# Editing a minibinder against a cupin domain-containing protein

The target was a cupin domain-containing protein from Synergistota.

Target sequence: MEQGIVVKNTAELEHSTVGDLCSLAEVLHPKNEKLPFCGFSLSHAEILPHGCTIPHRMMKSSEVYWVIEGSGTLFINGTPVALKKGIAVMVPPSAEQYAVNDSDKILEFLCIVSPPWDKSDEEII

Starting binder sequence: NEDEELNEEEAKEAIQQMRSLARPIKKHKKMLKEHPGENSEAHRKAIKVLKYQFMRKLRRLIKYLQ

A model of the two together, with the target as the first chain:
Amino acid sequence: MEQGIVVKNTAELEHSTVGDLCSLAEVLHPKNEKLPFCGFSLSHAEILPHGCTIPHRMMKSSEVYWVIEGSGTLFINGTPVALKKGIAVMVPPSAEQYAVNDSDKILEFLCIVSPPWDKSDEEII
Amino acid sequence: NEDEELNEEEAKEAIQQMRSLARPIKKHKKMLKEHPGENSEAHRKAIKVLKYQFMRKLRRLIKYLQ
């Protein structure tokens, strides 16, 4: 692949279990791809039926949820936002957030975090 | 995998996560009582899922302590 071009196929990525019923794969992160010009990270996430993410906040980064398939609810500082295919939601820094899948199908979404996701920026509430 | 045994670090993390799951349950119940309306179903669904996840983690922690 030419310089500065990075191609990823999520079907070939290993997903790590995050909590009990969630999985996540980092698709693009500047620390992994030598992308100094990239001001964000991209991950692919799945929440199994009846699962949820752990309530948390990103202290400095904003996070976009972009739903690929399924349905659910994203709670942002207690405000419910309905998730369905095609919905994109911006979560501002420091906001409490967690996604809930009350369905019997997988909830699949992308997360775009800017500045790039960093463990030290994440606070488990 | 709910049957997989926890190690000590995972057990500490599970306790923290159980606290994190339990905290919003009270808030959702409060919203249902004080602000019934279009968001009530979302709050009910959240409570159901949060309790389910909490109980799954509790069962794994109990196995670790045995």
């Amino acid at each position: 692949m030419e310089q500065g071009i990075v191609v990823k196929n999520t079907a070939e990525l290993e997903h790590s279990t995050v909590g009990d019923l969630c999985s996540l794969a980092e698709v693009l992160h500047p620390k992994n791809e030598k992308l100094p010009f990239c001001g964000f990270s991209l991950s692919h996430a799945e929440i199994l039926p009846h699962g949820c993410t752990i309530p948390h906040r990103m202290m400095k980064s904003s996070e976009v949820y972009w739903v690929i398939e399924g349905s659910g609810t994203l709670f942002i500082n207690g405000t419910p936002v309905a998730l369905k295919k095609g919905i994109a939601v911006m979560v501002p820094p420091s906001a409490e957030q967690y996604a809930v899948n009350d369905s019997d199908k997988i909830l699949e979404f992308l997360c775009i975090v800017s500045p790039p996701w960093d463990k030290s920026d994440e606070e488990i509430i | 995998n709910e049957d997989e045994e926890l190690n000590e670090e995972e057990a500490k993390e599970a306790i923290q996560q159980m606290r994190s799951l339990a905290r919003p349950i009270k808030k959702h119940k409060k919203m249902l009582k004080e602000h019934p309306g279009e968001n009530s179903e979302a709050h009910r669904k959240a409570i159901k899922v949060l309790k389910y996840q909490f109980m799954r983690k509790l069962r794994r922690l109990i196995k670790y302590l045995q």

All structures and binding effects here are model predictions, and experiments might show otherwise.

## S20V/H28W/A42R

The takeaway for S20V/H28W/A42R was that predicted binding deteriorated sharply. In the starting design, the initial baseline, binder Ser20 hydrogen-bonded to the backbone of target Ile125. Binder His28 lay against target Phe75 and hydrogen-bonded to target Tyr98, while binder Ala42 met target Pro80. The candidate could not be placed reliably, so lost hydrogen bonds and crowding were only plausible causes.

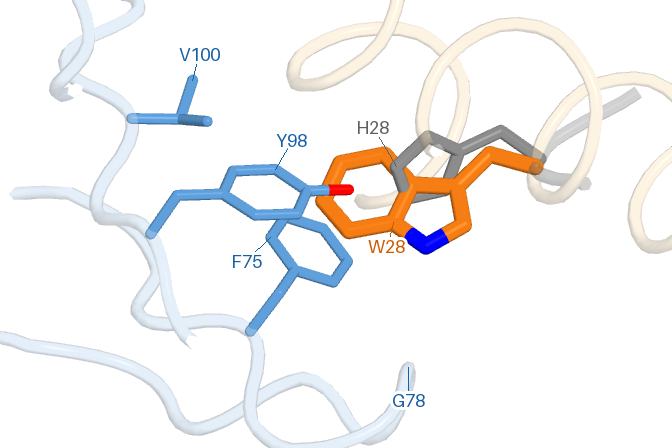
H28W laid onto the baseline pose, with the old side chain gray, the new one orange, and target Phe75, Tyr98 and Val100 blue. Dashes in these pictures mark polar contacts in a single prediction; the description keeps to bonds found in a majority of the models.

## V49S/Q53I

Modeled next was V49S/Q53I, which appeared to impair binding. On binder helix 2, Val49 had nestled among target His50, Gly51, Cys52, Val100 and Asp102, a patch that serine only grazed. Binder Ile53 kept the glutamine's contacts with target Leu21, Gly51 and Cys52, so the loss of valine's nonpolar bulk seemed the likelier cause.

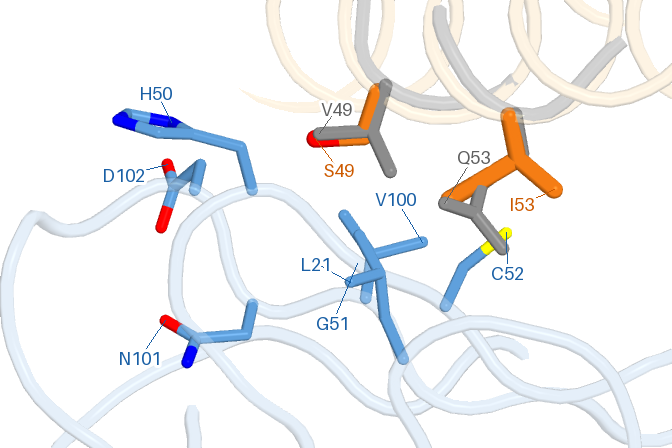
V49S/Q53I beside target Leu21, His50, Gly51, Cys52, Val100 and Asp102.

## V49E/Y52F

Candidate V49E/Y52F showed a large loss in predicted affinity. No dependable pose emerged, but glutamate at binder position 49 would probably be partly buried near the like charge of target Asp102. Binder Tyr52, which had rested on target Leu21 and His50, also lost its hydroxyl.

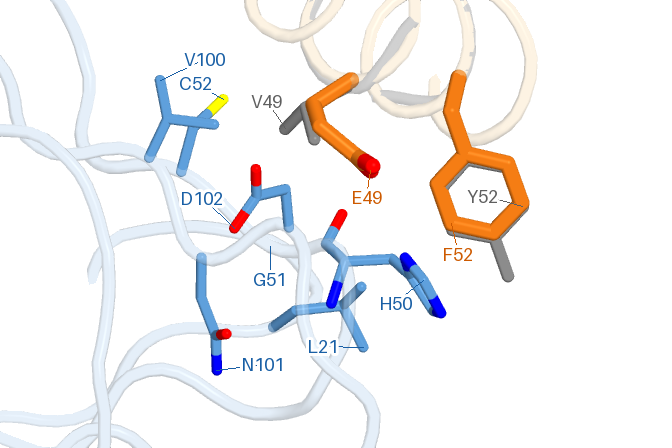
V49E/Y52F with target Leu21, His50, Val100 and Asp102.

## A46Y/R56K

For A46Y/R56K, the upshot was much weaker predicted binding. Binder Ala46 had sat against target Phe75, perhaps leaving no room for tyrosine. Binder Arg56 had formed a salt bridge with target Asp20 and leaned on target Leu21. Without a credible pose, neither edit could be singled out.

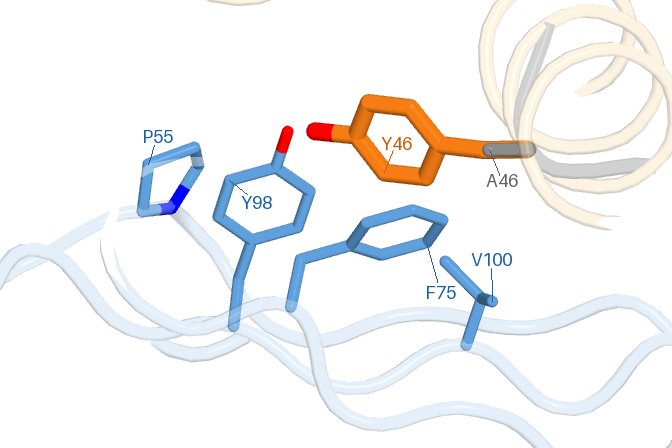
A46Y with target Pro55, Phe75, Tyr98 and Val100.

## H28W/H43Q/V49H

When modeled, H28W/H43Q/V49H appeared to impair binding severely. Binder His43 had only brushed target Phe75 and Gly78, whereas binder His28 and Val49 had been closely engaged. Larger rings at those two positions may not have fitted, although the candidate's placement was too uncertain to tell.

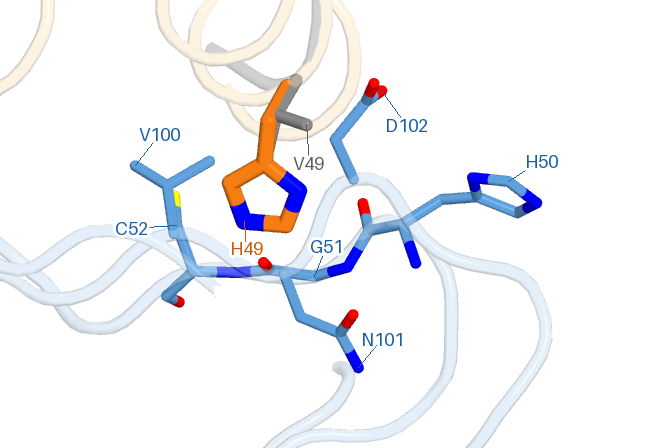
V49H laid onto the baseline pose, with target His50, Cys52, Val100 and Asp102.

## E2D/R56P

Set against the target, E2D/R56P lost predicted affinity. Binder position 2, in a loop, made no lasting contact either way. Binder Pro56 gave up the arginine's hold on target Asp20 and Leu21 and, lacking a backbone amide hydrogen, may have disturbed helix 2.

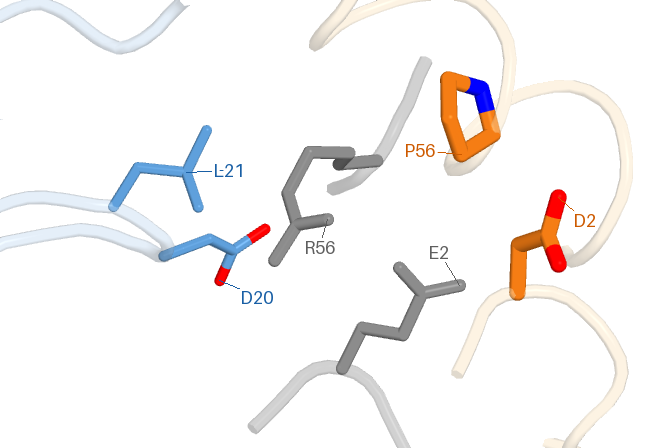
E2D/R56P, with target Asp20 and Leu21 drawn.

## Q17W/H28F/A46N

The verdict on Q17W/H28F/A46N was a steep fall in predicted binding. Binder Gln17 had touched target Ile54, and binder His28 and Ala46 had shared target Phe75. Phenylalanine could not supply the histidine's hydrogen bond to target Tyr98, and asparagine may have suited the aromatic surface poorly, but there was no reliable pose to check.

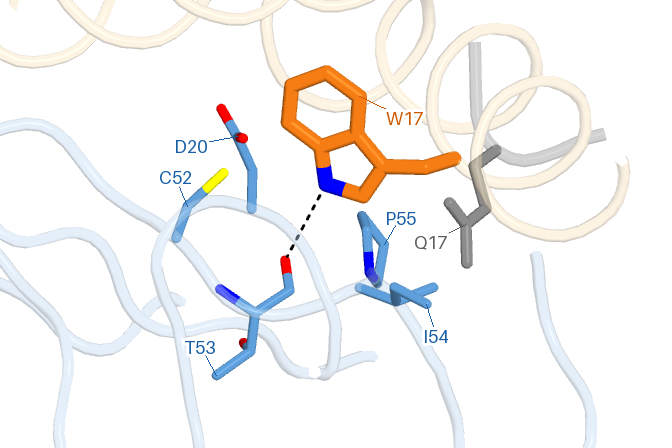
Q17W with target Asp20, Cys52, Thr53, Ile54 and Pro55.

## P24L/L50F

In the model, P24L/L50F appeared to enhance binding. Both original residues had touched target Tyr98. Keeping that contact, binder Leu24 also reached target Pro55, and binder Phe50 spread onto target Cys52 and Val100. Elsewhere, binder Lys27 gained a salt bridge to target Glu96, while contacts with target Ile54 lapsed. Fuller hydrophobic packing probably helped, and removing proline may have steadied helix 1. The two edits entered the baseline together.

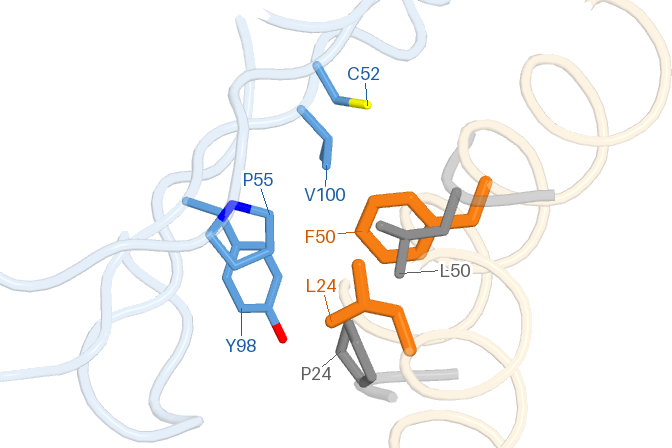
P24L/L50F with target Cys52, Pro55, Tyr98 and Val100.

## F50L/R56K/K57I

Candidate F50L/R56K/K57I came out with lower predicted affinity. Back as leucine, binder position 50 only skimmed target Cys52 and Tyr98. Binder Lys56 took over the salt bridge to target Asp20 that binder Lys57 had made in this baseline, while Ile57 found no steady partner. With that charge pairing preserved, the missing ring seemed the likeliest explanation.

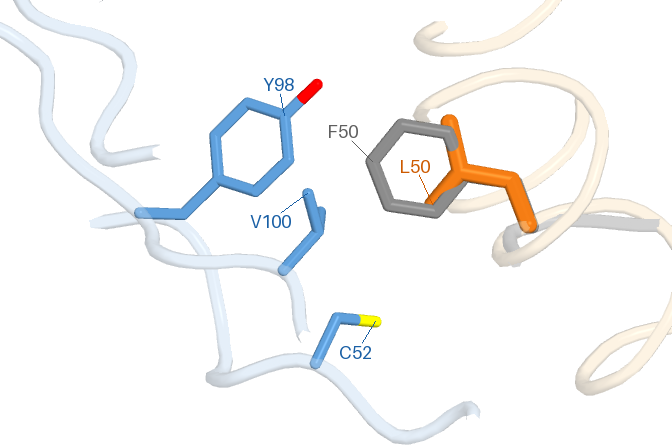
F50L with target Cys52, Tyr98 and Val100.

## Q16R/K27E/A42T/K45G

The takeaway for Q16R/K27E/A42T/K45G was that predicted binding improved. Binder Thr42 settled against target Thr73 and Phe75, whereas alanine had met target Pro80. Binder Glu27 faced the like charge of target Glu96, but binder Arg23 picked up that salt bridge. Binder Gly45 largely let go of target Asp102, and binder position 16 still had no steady contact. Threonine's fit may have outweighed the costs, though no edit was isolated. All four joined the baseline.

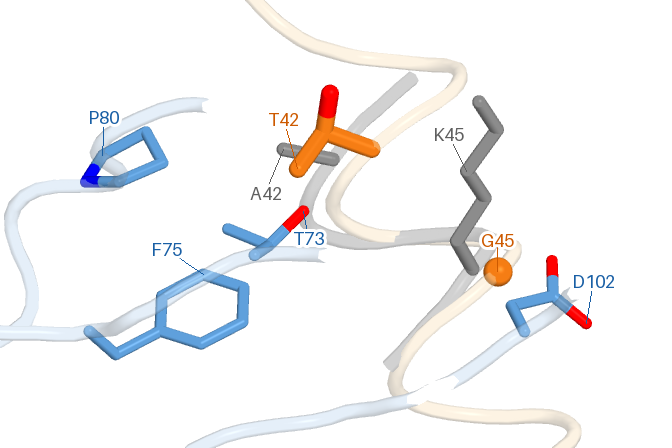
A42T/K45G with target Thr73, Phe75, Pro80 and Asp102.

## R23K/T42L/Y52R

As modeled, R23K/T42L/Y52R appeared to weaken binding. Binder Lys23 dropped the salt bridge to target Glu96, and binder Leu42 traded target Phe75 for Pro80. Binder Arg52 added a hydrogen bond to target His50, apparently too little to compensate.

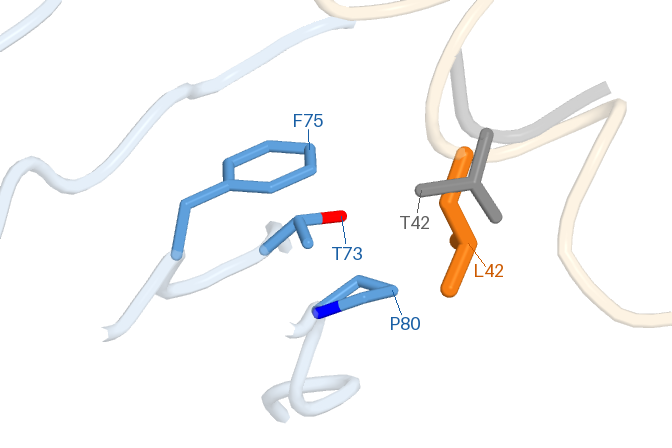
T42L with target Thr73, Phe75 and Pro80.

## D3E/L24M/K57E

Candidate D3E/L24M/K57E registered a loss in computed affinity. Binder Met24 kept leucine's contacts with target Pro55 and Tyr98, and binder position 3 remained unengaged. Binder Glu57, however, put a negative charge near target Asp20, which lysine had lightly touched, so repulsion was a reasonable suspect.

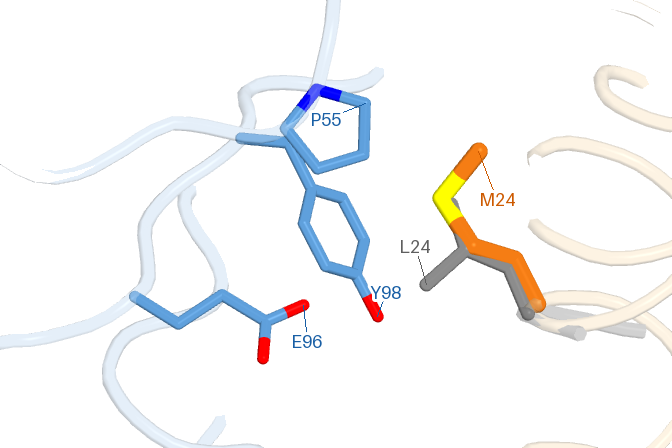
L24M with target Pro55, Glu96 and Tyr98.

## S20D/L24Y/V49S

For S20D/L24Y/V49S, the result was far poorer predicted binding. Binder Asp20 lost serine's hydrogen bond to the backbone of target Ile125, although binder Tyr24 made one there while still touching target Pro55 and Tyr98. Binder Ser49 retained only target His50 from valine's patch, again suggesting that this site needed nonpolar bulk.

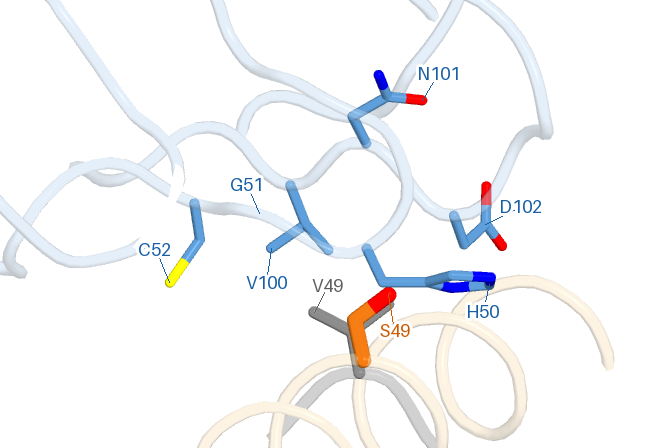
V49S with target His50, Gly51, Cys52, Val100 and Asp102.

## S20V/R56P/K57R

Modeling S20V/R56P/K57R suggested greatly impaired binding. Binder Val20 exchanged a hydrogen bond for packing against target Pro55 and Ile125. Binder Pro56 lost target Asp20 and Leu21, yet binder Arg57 supplied a replacement salt bridge. The damage may therefore have come from proline distorting helix 2.

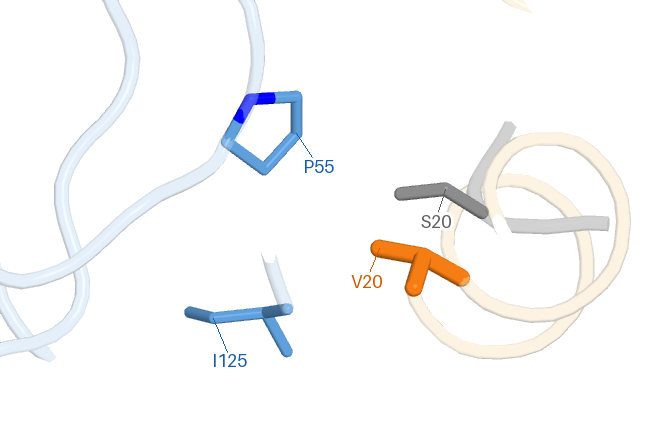
S20V with target Pro55 and Ile125.

## G45S/A46P

Against the target, G45S/A46P gave a drop in predicted affinity. Binder Ser45 gained a hydrogen bond to target Asp102, and binder Pro46 kept alanine's contacts with target Phe75 and Val100. These contacts did not explain the loss, though helical strain from proline might.

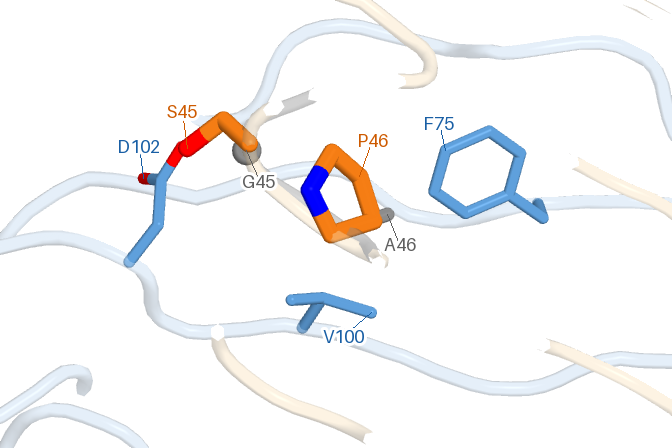
G45S/A46P with target Phe75, Val100 and Asp102.

## Q17I/S20I/K48R

The upshot of Q17I/S20I/K48R was stronger predicted binding. Binder Ile17 kept target Ile54 and added Gly19. Binder Ile20 lay against target Pro55, giving up serine's hydrogen bond to the backbone of target Ile125, which binder Arg23 now supplied. Binder Arg48 preserved lysine's salt bridge with target Asp102. Extra nonpolar contact along helix 1 plausibly drove the gain, and all three edits were kept.

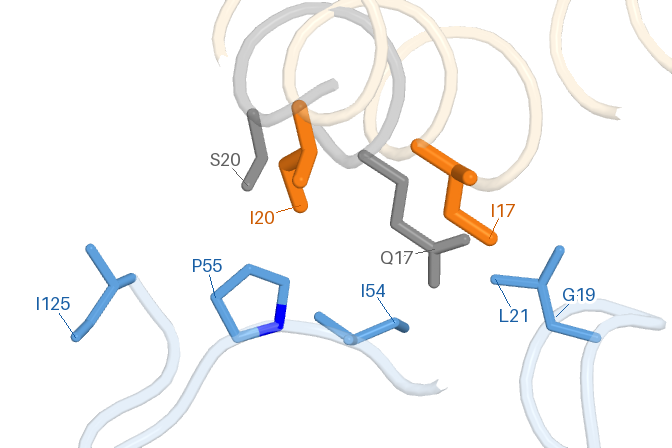
Q17I/S20I with target Gly19, Leu21, Ile54, Pro55 and Ile125.

## Q16R/Q17I/S20I/P24L/K27E/A42T/K45G/K48R/L50F

The best design overall carried these nine edits. It had a confidently modeled interface and was predicted to bind far better than the start.

Final binder sequence: NEDEELNEEEAKEAIRIMRILARLIKEHKKMLKEHPGENSETHRGAIRVFKYQFMRKLRRLIKYLQ

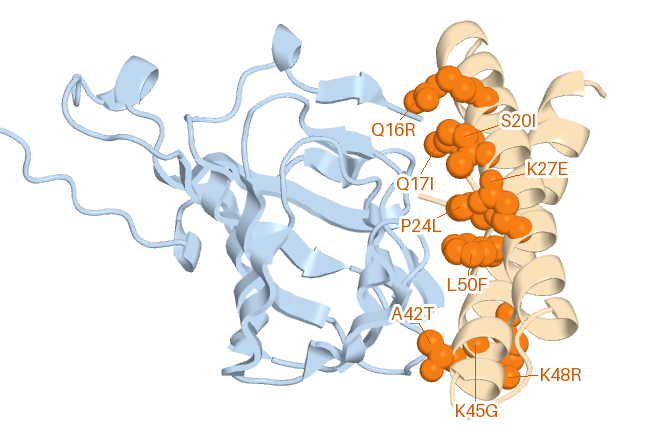
The whole final complex, with the target pale blue, the binder pale orange, and side chains that differ from the start as orange spheres.

## What the predictions favored

Because edits always came in groups, preferences at single positions remained inferences. The predictions favored a hydrophobic center, with binder Val49 in the patch around target His50, Cys52 and Val100, and binder Phe50 and Leu24 against target Tyr98. Isoleucines at binder positions 17 and 20 extended it over target Ile54 and Pro55. Around target Phe75, they favored a compact Thr42 and Ala46 on the binder, along with His28, which also hydrogen-bonded to target Tyr98.

At the acidic edges, the predictions favored positive partners: binder Arg23 for target Glu96, binder Arg48 for target Asp102, and binder Arg56 and Arg60 for target Asp20. They disfavored binders with polar or charged replacements for Val49, larger aromatics in place of His28, bulkier residues at position 46, an acid at 57, or proline within helix 2.